Mutating a minibinder against ATP synthase subunit F

The target was subunit F of the ATP synthase from Peptoniphilus.

Target sequence: MKSILLSDSKDIITGLRLAGVKGVYCKDKEDLKKNLYAATHDNNIGIIILTRGVEDKIQDELIKVKEQKMPLVVTIPDLKKGLEKDFILKYIKDSIGIKIS

Starting binder sequence: NDKKKKKKELKKKLKEYKKESKELEKKLKVLIKFYEKAPKKGDKKKAEIYGLAIIAVAELLKEYKKLIREIMFELKKLN

Predicted complex (target, then binder):
């Protein structure tokens, strides 16, 4: 199952490429809508990744996508305030249920 | 027959998702090591990029764990 990022940030695309996630640069809302449509009609794509700001721009289009069981829409937080080491480690622990470490 | 076919399909997906989840866990460990090194080299931009990658992998792992749990529940219903 493949994942795809739709983003208006080249930094975020670079970051997700390091995570092994293909990113598509969408310069504006029209690009976002076109690429959302393409991703939802690609049977190889099971997960669409968005940042909060991108999700907000295309909320209406996402309603119909989320009514379907696939693809899944995963929203990552906007990180401008919180890239401290302790935040990242806490996020990992809370997200994957590691309780001991 | 339909029950047997559904069960086989679910077992195939379960194996696939467990494999992909394990690969993401390995990637997460590598990304954490790079994130820890970036501040020592004074490269704030790289630390932010590695942090974004870590968040993305963590969110994907969360979704895979959820999908795996759902498949295991569906398999119990078919027994």
């Amino acid at each position: 199952m493949k994942s795809i990022l739709l983003s208006d940030s080249k930094d975020i695309i670079t970051g997700l490429r390091l995570a092994g996630v293909k990113g598509v640069y969408c310069k504006d809302k029209e690009d976002l809508k076109k690429n959302l449509y393409a991703a939802t009609h690609d049977n190889n794509i099971g997960i669409i990744i968005l940042t909060r700001g991108v999700e907000d721009k295309i909320q209406d289009e996402l309603i119909k996508v989320k009514e379907q069981k696939m693809p899944l829409v995963v929203t990552i937080p906007d990180l401008k305030k919180g890239l401290e080491k302790d935040f990242i480690l806490k996020y990992i622990k809370d997200s994957i249920g590691i309780k001991i470490s | 027959n339909d029950k047997k076919k559904k069960k086989k399909e679910l077992k195939k997906k379960l194996k696939e998702y467990k494999k992909e989840s394990k690969e993401l866990e390995k990637k997460l460990k590598v990304l954490i090591k790079f994130y820890e090194k970036a501040p020592k080299k004074g490269d704030k931009k790289k630390a932010e990029i590695y942090g974004l990658a870590i968040i993305a992998v963590a969110e994907l792992l969360k979704e895979y764990k959820k999908l795996i749990r759902e498949i295991m529940f569906e398999l119990k219903k078919l027994n």

All structures and changes in binding described here were predicted by computation, not measured.

Bearing the I49G mutation in its second helix, the binder was predicted to bind more strongly than the starting design. Isoleucine had rested against target T14 and L18, whereas glycine only grazed D11 and I12. Binder L31 and F34 now reached target G15 and L18, so removing bulk may have let the first helix settle closer. This design became the parent.

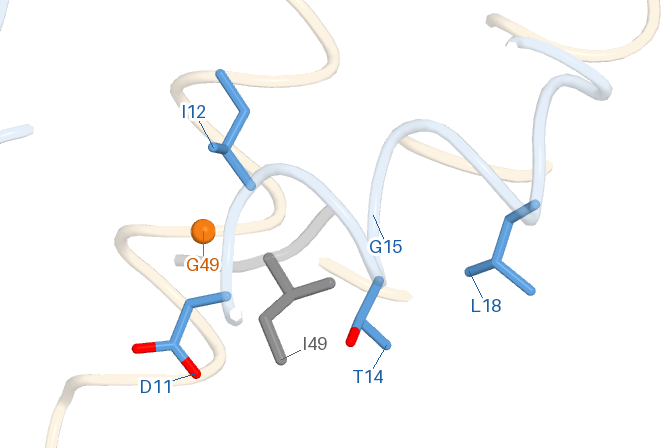
I49G near target D11, I12, T14, G15 and L18, with the old side chain in gray, the new one in orange and target residues in blue. In every panel, a dashed line is a polar contact in that particular model; some don't hold up in repeat predictions, and the text doesn't count them.

I55F, also in the second helix, was computed to be unfavorable for binding. Isoleucine had touched target I76, P77, L79 and Y91. Phenylalanine kept L79 and Y91 but traded the others for L83, F87 and I88, while binder L31 lost target G15. The ring may have fitted this hydrophobic patch poorly.

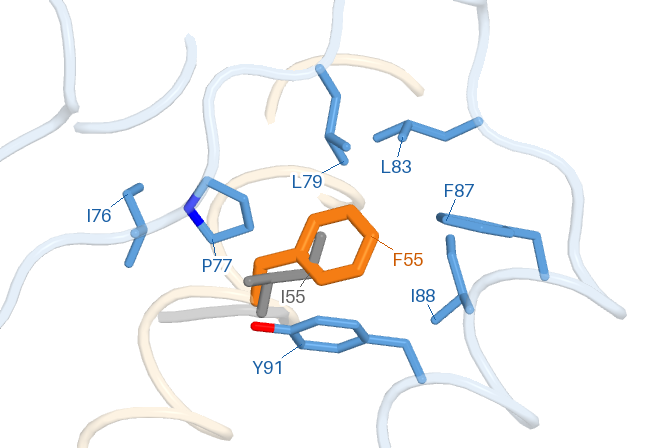
I55F among target I76, P77, L79, L83, F87, I88 and Y91.

The G51I design was predicted to associate less readily than the parent. In the second helix, isoleucine pressed against target L83 and I88, which glycine had hardly reached. However, binder Y35 lost target K85 and binder I54 lost target I88, suggesting that the added bulk displaced useful neighbors.

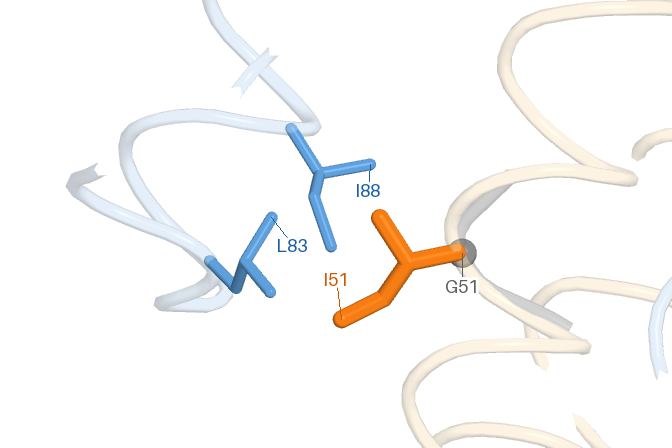
G51I beside target L83 and I88.

With N1S, the binder's predicted binding strength was essentially unchanged. Neither residue at this terminal loop position made lasting contact with the target, and the parent was kept.

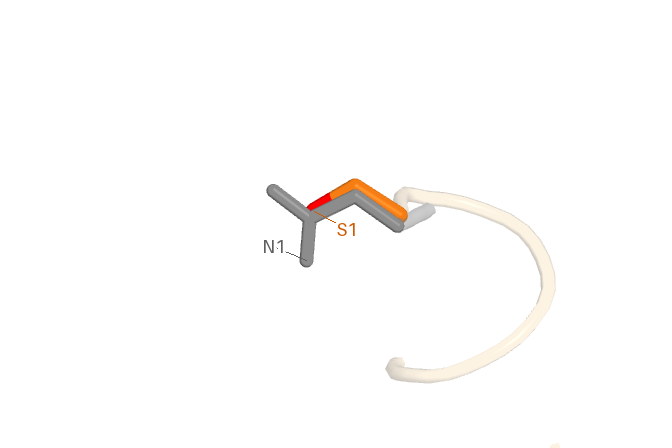
N1S, with no target residue near enough to be drawn.

Together, A58T, L60I and K65Q in the second helix were computed to be favorable for binding. Threonine kept alanine's contact with target Y91 and added I92 and I96. At position 60, isoleucine kept target S3 and I49 and exchanged I47 for V21. Glutamine retained lysine's hydrogen bond to the target I96 backbone and also packed against that residue. Fuller coverage of nonpolar surface may have helped, though no single mutation could be credited. All three were carried forward.

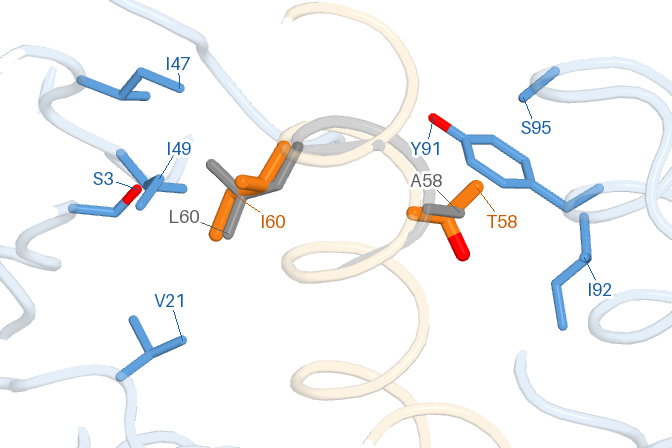
L60I and A58T with target S3, V21, I47, I49, Y91, I92 and S95.

The design combining I55T and I60Q was predicted to associate far less readily than the parent. Threonine touched target P77 and L79 as well as Y91, the only contact I55 made in this parent. Glutamine hydrogen-bonded to target S3 and lay against I47 and I49, losing V21. Burying polar groups among hydrophobic residues was probably costly, but the mutations were not tested separately.

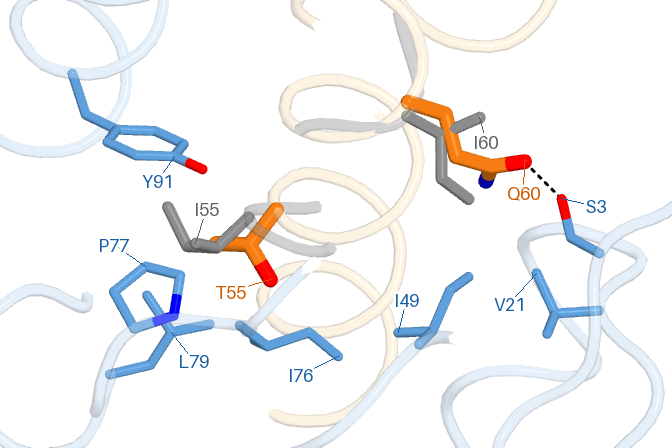
I55T and I60Q with target S3, V21, I49, I76, P77, L79 and Y91.

Bearing Y35F in its first helix, the binder was expected to bind about as strongly as the parent. Tyrosine's hydrogen bonds to the backbone of target L83 and K85 disappeared, but phenylalanine still packed against K85 and I88 and added L83 and E84. The ring seemed to matter more than the hydroxyl. Tyrosine was retained.

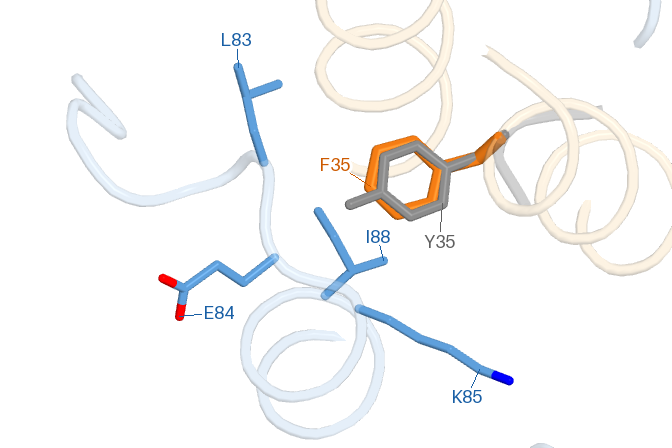
Y35F beside target L83, E84, K85 and I88.

I55F, V57T and I60D, all in the second helix, were together computed to be highly unfavorable for binding. Phenylalanine spread beyond target Y91 to residues including I76, F87 and I88, while threonine lost valine's faint touch on L16 and A19. Aspartate hydrogen-bonded to target S3 but abandoned V21 and I49. A charge on that nonpolar surface may have compounded the penalty already predicted for I55F alone.

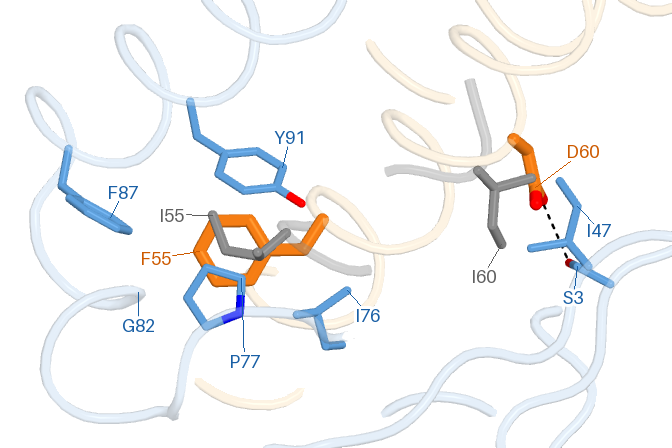
I55F and I60D with target S3, I47, I76, P77, G82, F87 and Y91.

The design with E20D, L28F and K29P in the first helix was predicted to associate about as readily as the parent. Aspartate preserved the hydrogen bond to the target M1 backbone. Phenylalanine extended leucine's contact with target I92 to I96 and I100, while proline gave up lysine's contact with I100. Gains and losses may have canceled, and none of these mutations was kept.

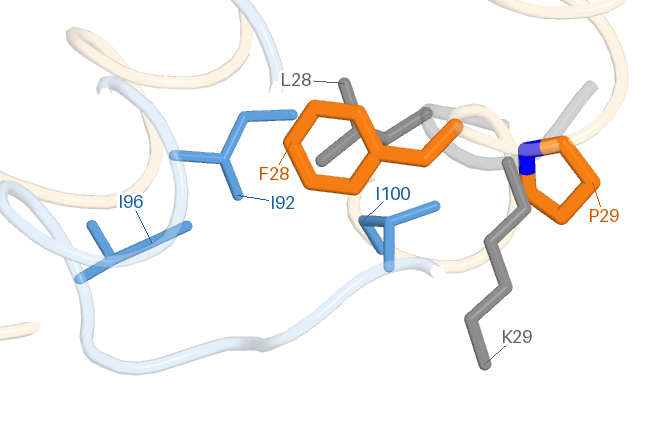
L28F and K29P near target I92, I96 and I100.

With L61I in its second helix, the binder had much the same predicted affinity. Both isomers lay against target I96, which apparently accepted either shape. The parent stayed.

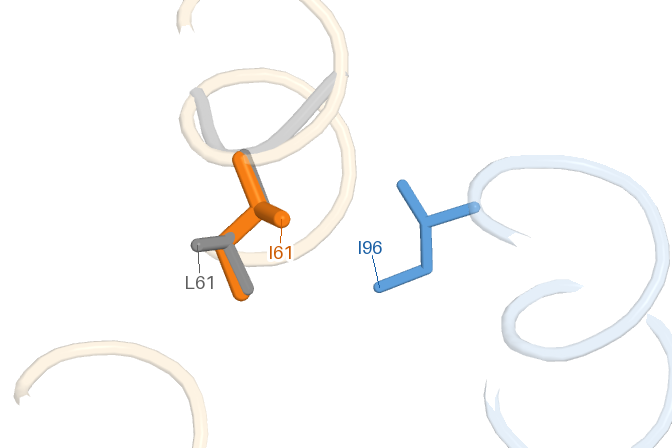
L61I beside target I96.

K45A and E48Q, early in the second helix, were jointly computed to be neutral for binding. Alanine, like lysine, scarcely reached target D11, and glutamine rested on L83, which glutamate had only brushed. Neither charge seemed important, and the parent was unchanged.

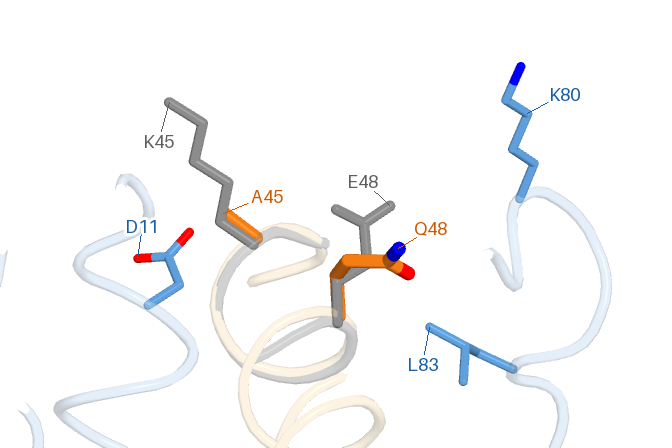
E48Q and K45A near target D11, K80 and L83.

The E25W design was predicted to associate less readily than the parent. Glutamate, in the first helix, had lain against target I98. Tryptophan instead covered I92, I96 and I100, and binder K29 lost target I100. The large ring may have disturbed the seating of the target's C-terminal end.

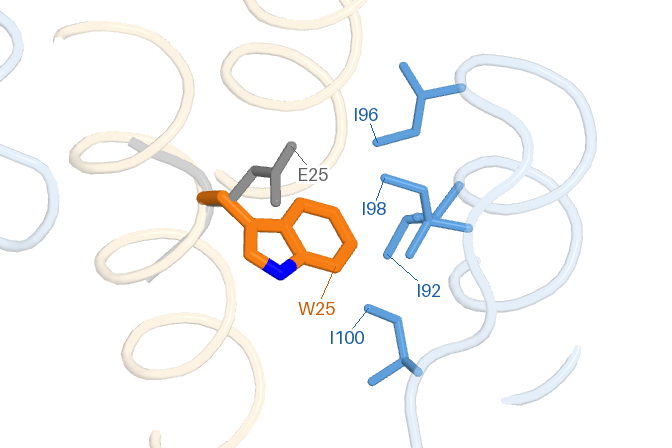
E25W among target I92, I96, I98 and I100.

Bearing E25Q instead, the binder was expected to bind with roughly unchanged strength. Glutamine preserved the contact with target I98, suggesting that size mattered more than charge here. Glutamate was retained.

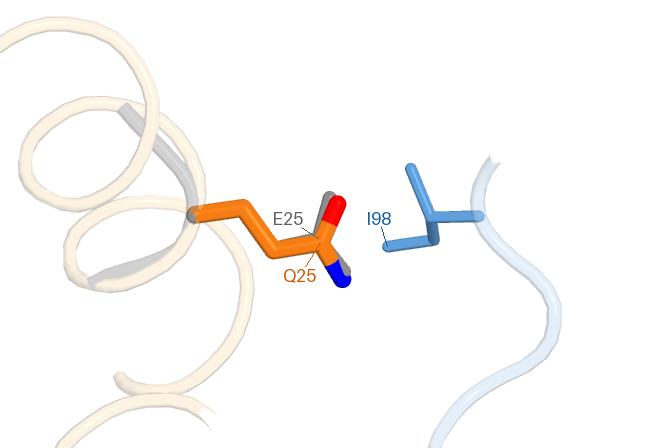
E25Q beside target I98.

A53R, in the second helix, was computed to be unfavorable for binding. Alanine had sat against target G15 and L16. Arginine reached to A19 and V21, hydrogen-bonding to the A19 backbone, but the binder shifted, and its Y17 and E20 lost target M1. There was probably too little room for a long side chain against this target helix.

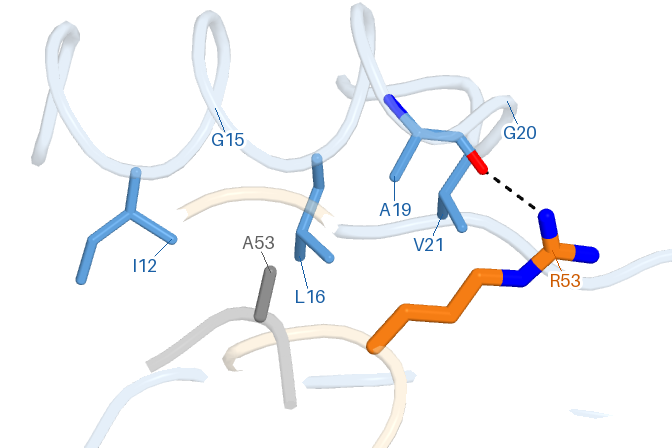
A53R with target I12, G15, L16, A19, G20 and V21.

The L31S design was predicted to associate less readily than the parent. From the first helix, leucine had covered target G15, L18 and A19, whereas serine merely grazed A19. The small polar side chain presumably left this nonpolar patch poorly covered.

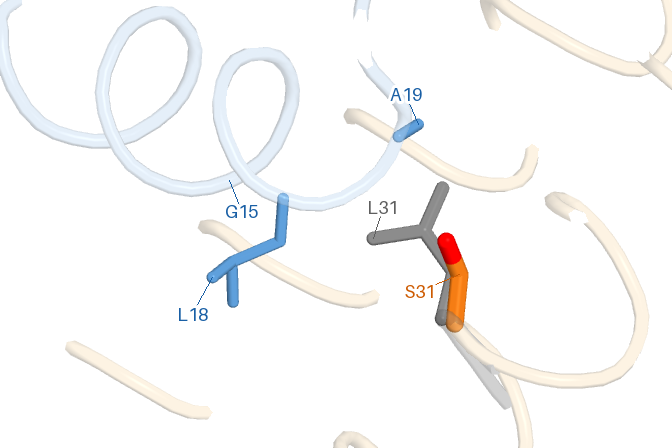
L31S facing target G15, L18 and A19.

Bearing K29Y in its first helix and E59M in its second, the binder was predicted to bind more strongly. Tyrosine kept lysine's contact with target I100. Methionine gave up glutamate's hydrogen bond to target Y91 but still packed against V74 and Y91, and added T75, I76 and P77. A flexible nonpolar chain plausibly suited this site better than a carboxylate, although its contribution was not isolated. This design became the parent.

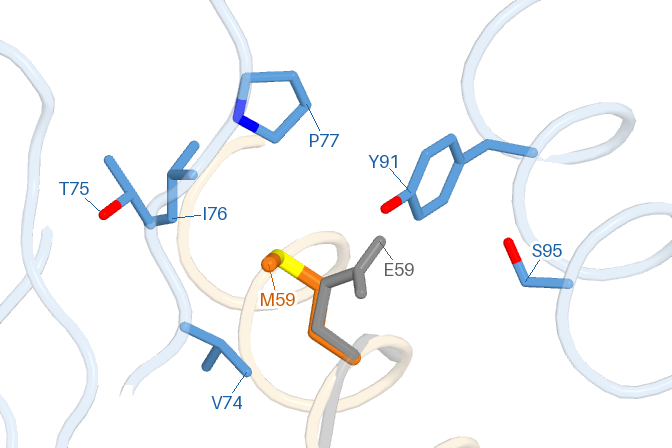
E59M with target V74, T75, I76, P77, Y91 and S95.

L31K, E36L and L52E were together computed to be highly unfavorable for binding. In the first helix, lysine exchanged packing on target G15 and L18 for a hydrogen bond to the A19 backbone, and L36 stayed against target K85 but lost glutamate's salt bridge. In the second helix, E52 only skimmed target I12 and L83, where leucine had packed. Charges on these hydrophobic patches were a likely cause, though the blame could not be divided.

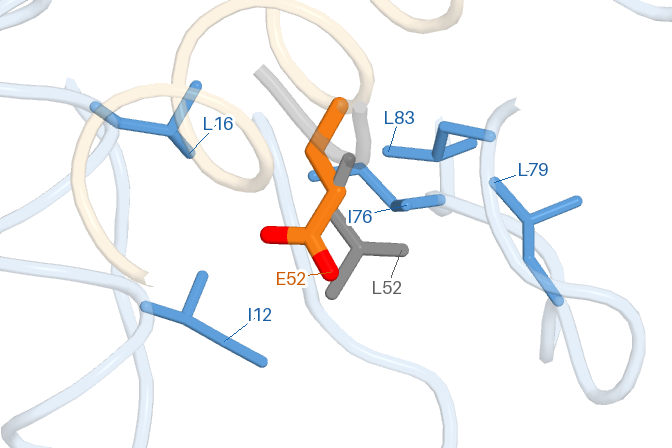
L52E near target I12, L16, I76, L79 and L83.

The best design overall carried K29Y, I49G, A58T, E59M, L60I and K65Q. It was predicted to bind far better than the starting design, and its interface was modeled with confidence.

Final binder sequence: NDKKKKKKELKKKLKEYKKESKELEKKLYVLIKFYEKAPKKGDKKKAEGYGLAIIAVTMILKEYQKLIREIMFELKKLN

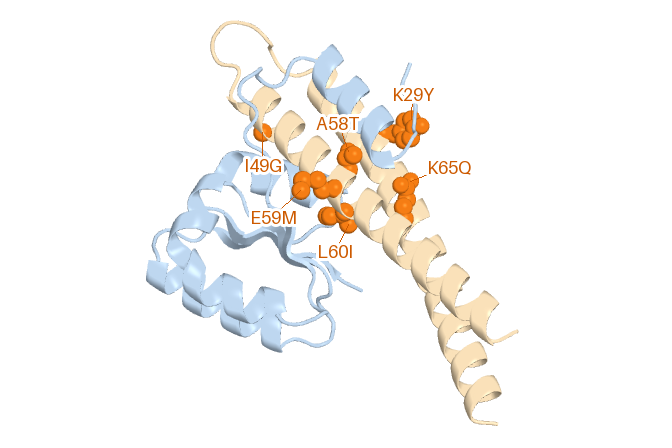
The whole final complex, with the target in pale blue, the binder in pale orange and side chains that differ from the start as orange spheres.

The predictions favored a largely hydrophobic interface with carefully sized side chains. Against the target helix bearing I12, G15, L16 and L18, they favored leucine at binder position 31 and small residues at 49 and 53. Binder L52 bridged target I12 and L83, while target L83, K85 and I88 suited an aromatic ring at binder position 35 and glycine at 51.

Around target Y91, I92 and I96, the favored binder residues were I55, T58, leucine or isoleucine at 61, and Q65. Binder M59 covered target V74 through P77, and binder I60 covered target S3, V21 and I49. The support for T58, M59, I60 and Q65 came only from combined mutations.

The predictions argued against added bulk at binder positions 25, 51, 53 and 55, against serine at 31 and, less certainly, against polar or charged side chains at 52 and 60. New contacts or hydrogen bonds were often not enough to improve predicted binding when existing packing was lost.